# Mutating a minibinder against a multidrug ABC transporter ATP-binding protein

Target, the ATP-binding protein or one domain of it: MRTSPAPRTAPPAGATGSPAVDVAGVRKGFGRGERRVRAVDGVSLRVQRGEVVALLGPNGAGKTTLLDMVLGFTDPDDGTVRTLGAAPRESVRAGRIGAVLQTGGLLDDLSVRETVAMVATLHRDHLAVDEALERAGAAGFARRKVSKCSGGEQQRLRFALALLPEPDLLVLDEPTAGMDVGARREFWAAMHAEAERGRTVVFATHYLDEAEEFAARTVVLKGGRVVADAPTAQVQALAGHRVVSFRWDGPGPVVVPGATPLEPAGGRTRLTGPDTDAIARQLLATPGASELEITHAGLEEAFLGLTAD

Starting binder, 68 residues: DIIDKLPFIFLYGMKKGNLSKKLKKALKKMLKVEMTNLSEEEKDKKIEKIIKENEKEFKDALDFIFKN

The site combined a largely hydrophobic helical surface on the target (M118, V119, T121, L122) with loops carrying F73 and G105 to L107, plus charged residues such as R89, R93 and D109. The three-helix binder met it mainly through its first two helices. All structures and effects on binding described here were computed, not measured.

Each mutant was compared with the parent sequence, the best design up to that point.

## L11E/D44R

When L11E/D44R was made, predicted binding stayed about the same. In helix 1, L11 had only grazed target A99, whereas E11 packed against target L161. In helix 3, D44 had formed a salt bridge with target R2, whereas R44 sat near the like charge of target R124. A gain and a loss may have cancelled, and neither mutation was kept.

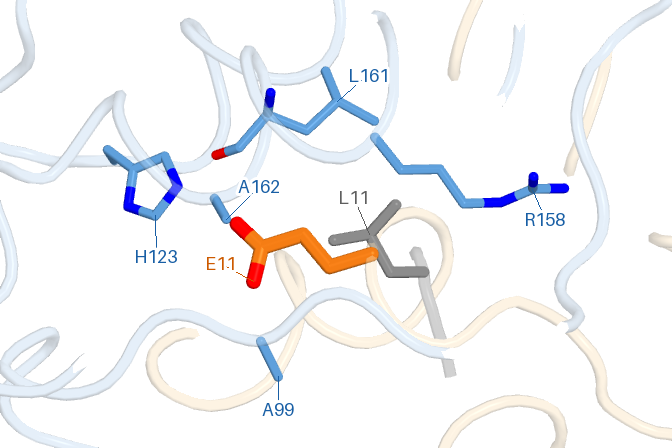
L11E near target A99 and L161, with the old side chain gray, the new one orange and target residues blue. Only one of the repeated predictions is pictured each time, with dashes for its possible hydrogen bonds; the description keeps to bonds found in a majority of the models.

## Y12F

The Y12F substitution was roughly neutral for predicted affinity. Without its hydroxyl, this helix 1 ring still lay against target F73 and also reached target V92 and A99. The extra contacts brought no clear benefit, so the parent sequence stood.

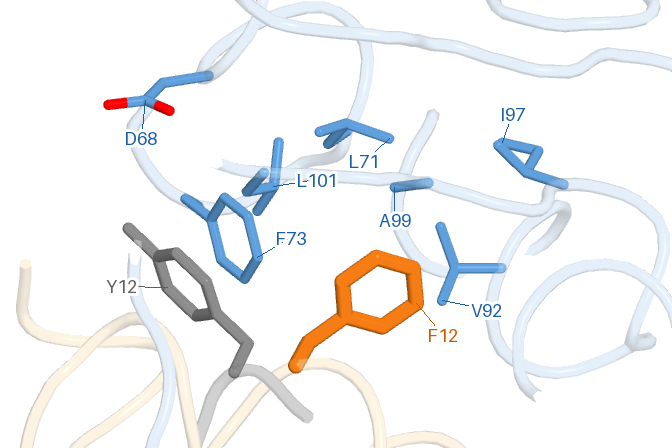
Y12F beside target F73, V92 and A99.

## E40D/K43I

Carrying E40D/K43I, the binder was predicted to attach far less firmly, and the pair was dropped. In helix 3, E40 had rested against target R2, while K43 had brushed target M1. The mutant could not be placed reliably on the target, leaving no contacts to explain the loss.

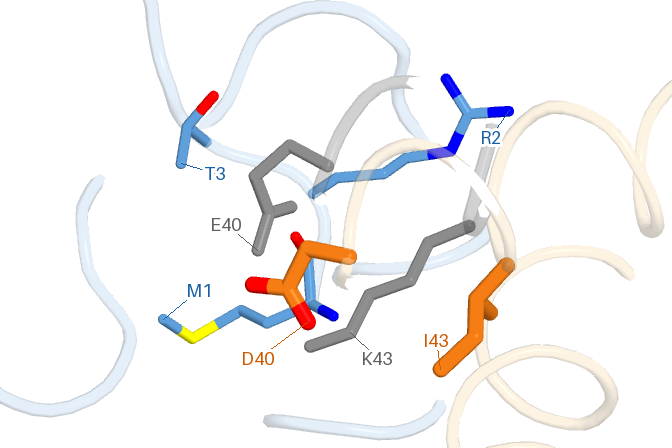
E40D/K43I laid onto the earlier design's pose, near target M1, R2 and T3.

## L11I/K43A

Next came L11I/K43A. Predicted affinity worsened, and the mutant was discarded. Both original side chains had made only marginal contact, with target A99 and M1 respectively, yet the binding position again became uncertain. Both unplaced mutants had lost K43, which hinted at a role for that lysine without isolating it.

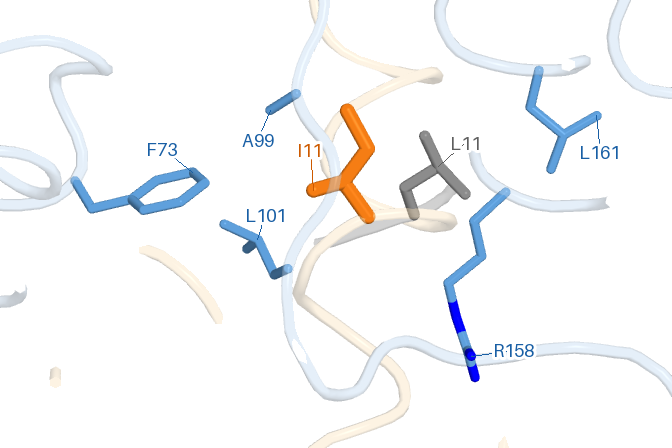
L11I among target F73, A99 and L161.

## Y12Q/M14G

When Y12Q/M14G was made, predicted binding went up, and this became the parent sequence. Q12 kept the tyrosine's contact with target F73. In the loop after helix 1, M14 had covered target G105, L106 and L107, whereas G14 scarcely reached G105. Binder F10 also left target L161. Lost contacts did not explain a gain, though glycine's flexibility may have let the loop settle more comfortably.

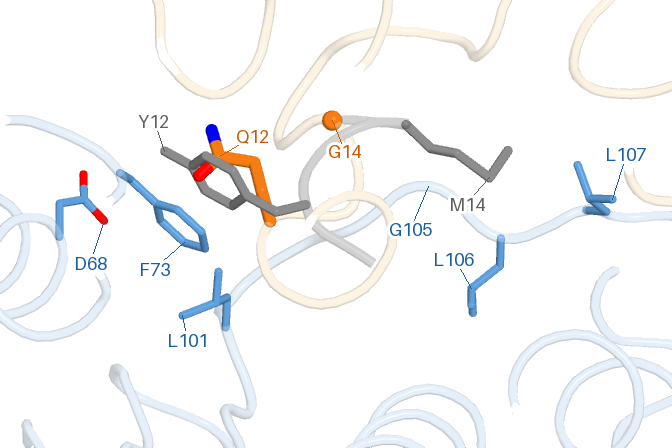
Y12Q/M14G with target F73, G105, L106 and L107.

## I3R/K5W/L27F/M30I

The I3R/K5W/L27F/M30I substitutions greatly enhanced predicted affinity, and all were carried forward. Helix 1 positions 3 and 5 had lacked steady contacts in the parent sequence. Now R3 hydrogen-bonded to the backbone of target T121, and W5 packed against target R89 and R93, whose long side chains suit a broad aromatic ring. In helix 2, F27 retained the leucine's contact with target M118, and I30, like the methionine, touched the target only lightly. The new helix 1 contacts were a plausible cause, but no mutation was tested alone.

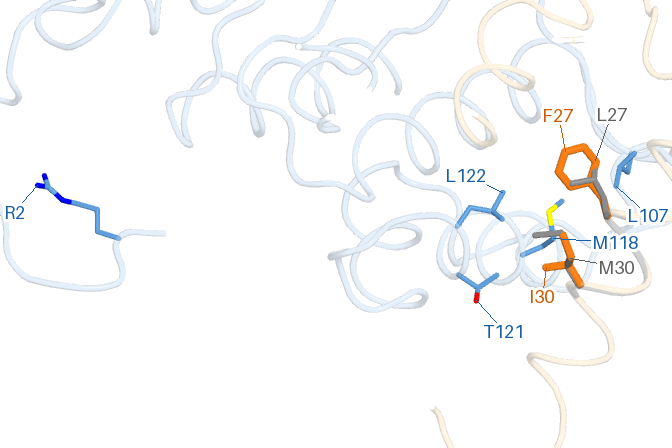
L27F/M30I facing target M118, T121 and L122.

## D4M/F66V

Carrying D4M/F66V, the binder was predicted to attach about as firmly, and neither mutation was kept. In helix 1, M4 still touched target R93 but gave up the aspartate's salt bridges to target R93 and R124. In helix 3, V66 held target R89 but lost the phenylalanine's reach to target G72 and F73. These contacts appeared dispensable.

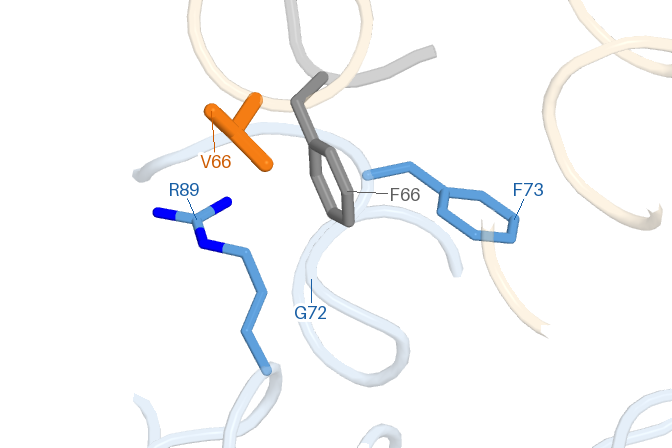
F66V beside target G72, F73 and R89.

## D1N/L6M/I30Y/E34I

Next came D1N/L6M/I30Y/E34I. Predicted affinity worsened sharply, and the parent sequence stood. N1 lost the terminal aspartate's salt bridge with target R124, while M6 and I34 kept their predecessors' packing on target L122 and T121, respectively. Y30 pressed more closely than isoleucine on target M118, T121 and L122 and hydrogen-bonded to T121, but binder R3 lost its own bond there. The tyrosine may have displaced a better arrangement, although the blame could not be assigned.

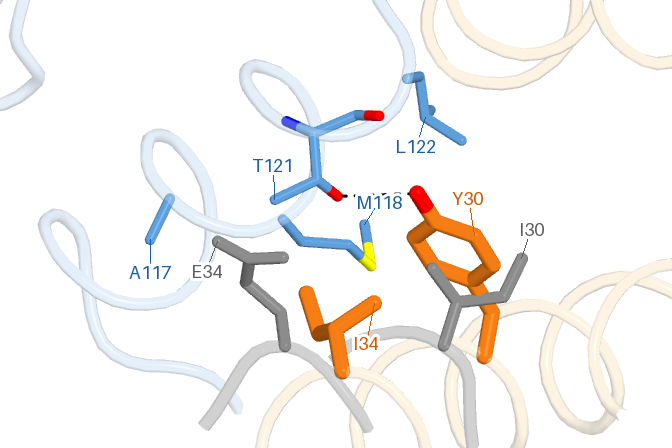
I30Y/E34I against target M118, T121 and L122.

## K28R/L31I

When K28R/L31I was made in helix 2, predicted binding fell steeply, so both mutations were dropped. R28 preserved the salt bridge with target D109. I31 kept the leucine's contacts with target L110, E114 and M118 and added A117. Farther away, binder I65 and F66 lost target F73 and G72, respectively. The local contacts did not explain the result, though isoleucine's branching near the backbone may have fitted poorly.

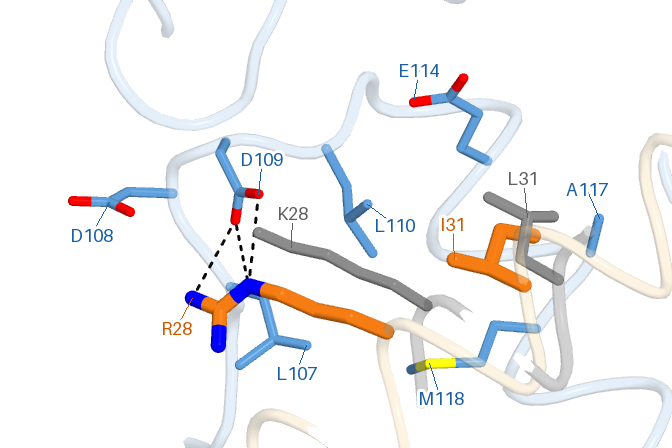
K28R/L31I near target D109, L110, E114 and M118.

## F66M

The F66M substitution was about neutral for predicted affinity and was not kept. Like valine, methionine retained target R89 while losing target G72 and F73. This single mutation supported the inference that position 66 did not need a ring.

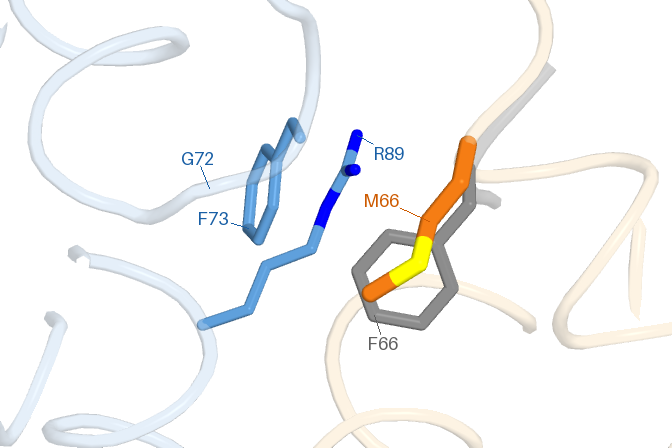
F66M beside target G72, F73 and R89.

## R3K/P7I

Carrying R3K/P7I in helix 1, the binder was predicted to attach much less firmly, and the mutant was discarded. K3 lost arginine's hydrogen bond to the backbone of target T121, while I7 packed on target L122 and H123 as proline had. Binder D1 also lost its salt bridge with target R124. Either arginine's reach or proline's rigidity may have helped position the start of the helix.

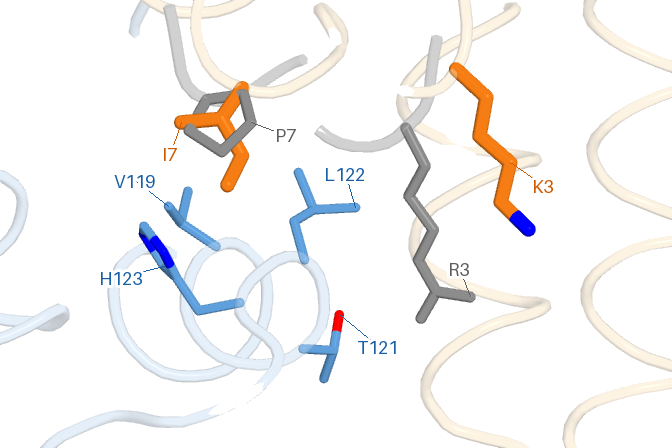
R3K/P7I near target T121, L122 and H123.

## L11E

Next came L11E on its own. Predicted affinity improved, making this the parent sequence. L11 had packed on target A99, whereas E11 packed on target L161 and formed a backbone-to-backbone hydrogen bond with target G105. Binder F10, F27 and K28 gained target T115, L122 and L107, respectively. Because the bond used main-chain atoms, the benefit probably reflected a reseated helix more than the charge itself. The earlier neutral result had included D44R and a different background, either of which could have masked it.

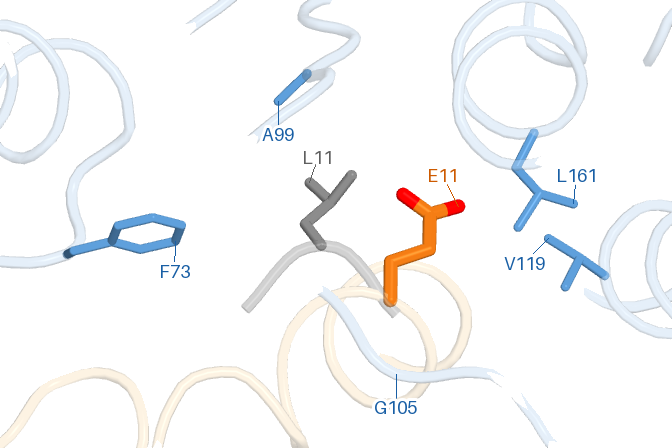
L11E among target A99, G105 and L161.

## Q12R/F27Y/L31F/F66L

When Q12R/F27Y/L31F/F66L was made, predicted binding dropped markedly, and the parent sequence stood. Positions 12, 27 and 31 kept their target partners, while L66 held target R89 but lost G72. Elsewhere, binder W5 left target V92, K15 lost its salt bridge with target D68, and E34 lost its hydrogen bond to target T121. Extra bulk around target M118 may have shifted the binder, but no single cause was isolated.

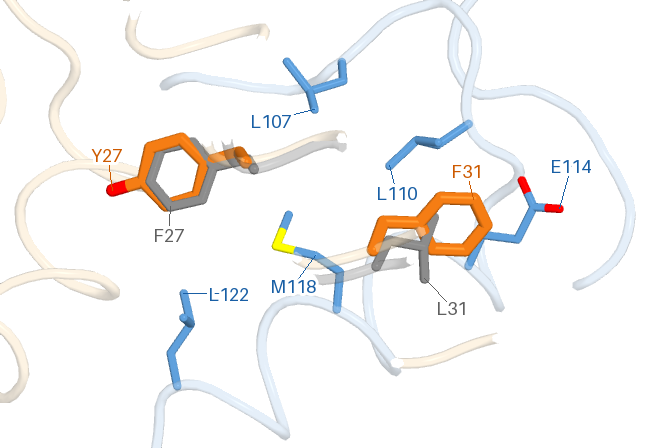
F27Y/L31F against target L110, M118 and L122.

## F10L

The F10L substitution greatly reduced predicted affinity and was rejected. From helix 1, F10 had spanned target L107, T115, M118 and V119, whereas leucine reached only L107 and M118. Binder W5, E11 and E34 also lost contacts. Hydrophobicity alone seemed insufficient: this hollow apparently needed the larger, flat ring to fill it.

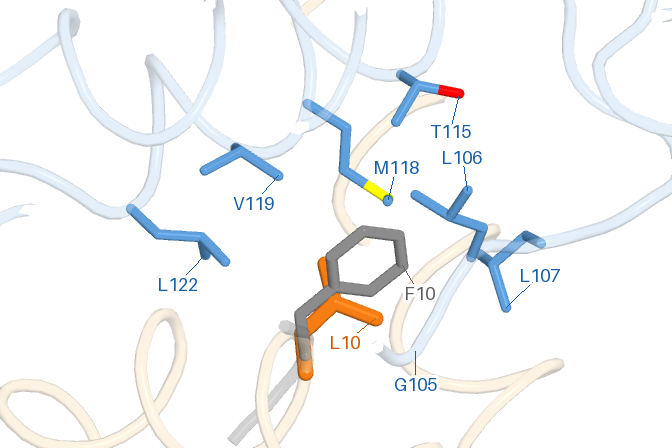
F10L among target L107, T115, M118 and V119.

## P7N/F27N/E34D/I47F

Carrying P7N/F27N/E34D/I47F, the binder was predicted to attach far more weakly, with no trustworthy placement, and was set aside. P7 and F27 had covered target L122 and its neighbors, E34 had hydrogen-bonded to target T121, and I47 in helix 3 had skimmed that same threonine. Polar asparagines plausibly suited this greasy surface poorly, though the new contacts were unknown.

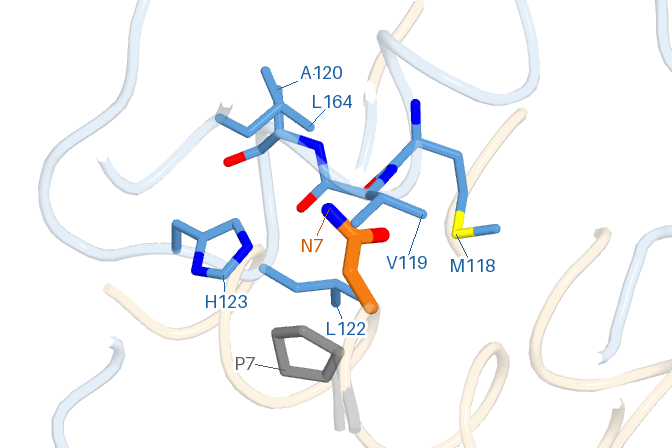
P7N laid onto the earlier design's pose, near target V119, L122 and H123.

## K24Q

Next came K24Q. Predicted affinity was essentially maintained, and the parent sequence was unchanged. Both side chains packed on target L107 from helix 2, suggesting that this contact did not depend on lysine's charge.

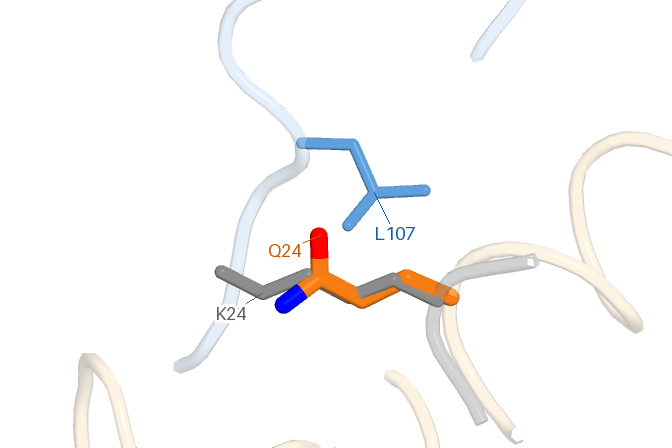
K24Q beside target L107.

## Q12L/G14S/K28S/F66S

When Q12L/G14S/K28S/F66S was made, predicted binding fell substantially, and the mutant was dropped. L12 stayed on target F73, and S14 gained packing on target G104 and a hydrogen bond to the backbone of G105. However, S28 lost the salt bridge with target D109 and most of its contact with L107, while S66 largely withdrew from target R89. These losses may have outweighed the gains, or the loop may have needed its glycine.

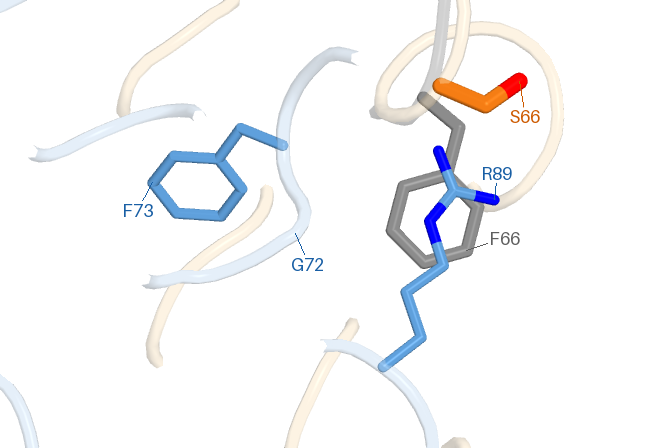
F66S near target G72, F73 and R89.

## The final design and what the target favored

The best design carried I3R/K5W/L11E/Y12Q/M14G/L27F/M30I. It had a confidently modelled interface and far stronger predicted binding than the starting binder.

Final sequence: DIRDWLPFIFEQGGKKGNLSKKLKKAFKKILKVEMTNLSEEEKDKKIEKIIKENEKEFKDALDFIFKN

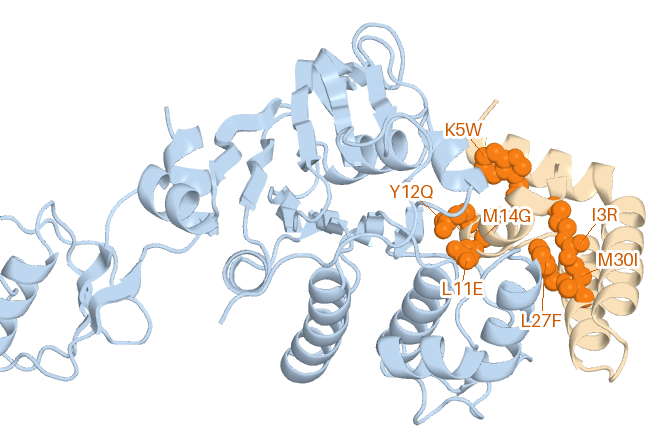
The whole final complex, with the target pale blue, the binder pale orange and side chains that differ from the start as orange spheres.

The predictions favored hydrophobic coverage of the target surface around M118, V119 and L122. The clearest requirement was the binder's large aromatic F10, flanked by L6, P7, F27, I30 and L31. Binder F8 covered target F73 and V92, W5 lay against target R89 and R93, and K28 paired with target D109. At position 11, glutamate was preferred to leucine in the later background. R3, W5, Q12, G14, F27 and I30 were favored only as members of groups, while positions 12, 24 and 66 tolerated some variety.

The predictions argued most directly against shrinking binder F10. Less certainly, since the mutations came in combinations, they disfavored replacing R3, P7, K28, L31, E34 or K43, or placing polar side chains at position 27. Extra contacts alone were a poor guide to predicted affinity.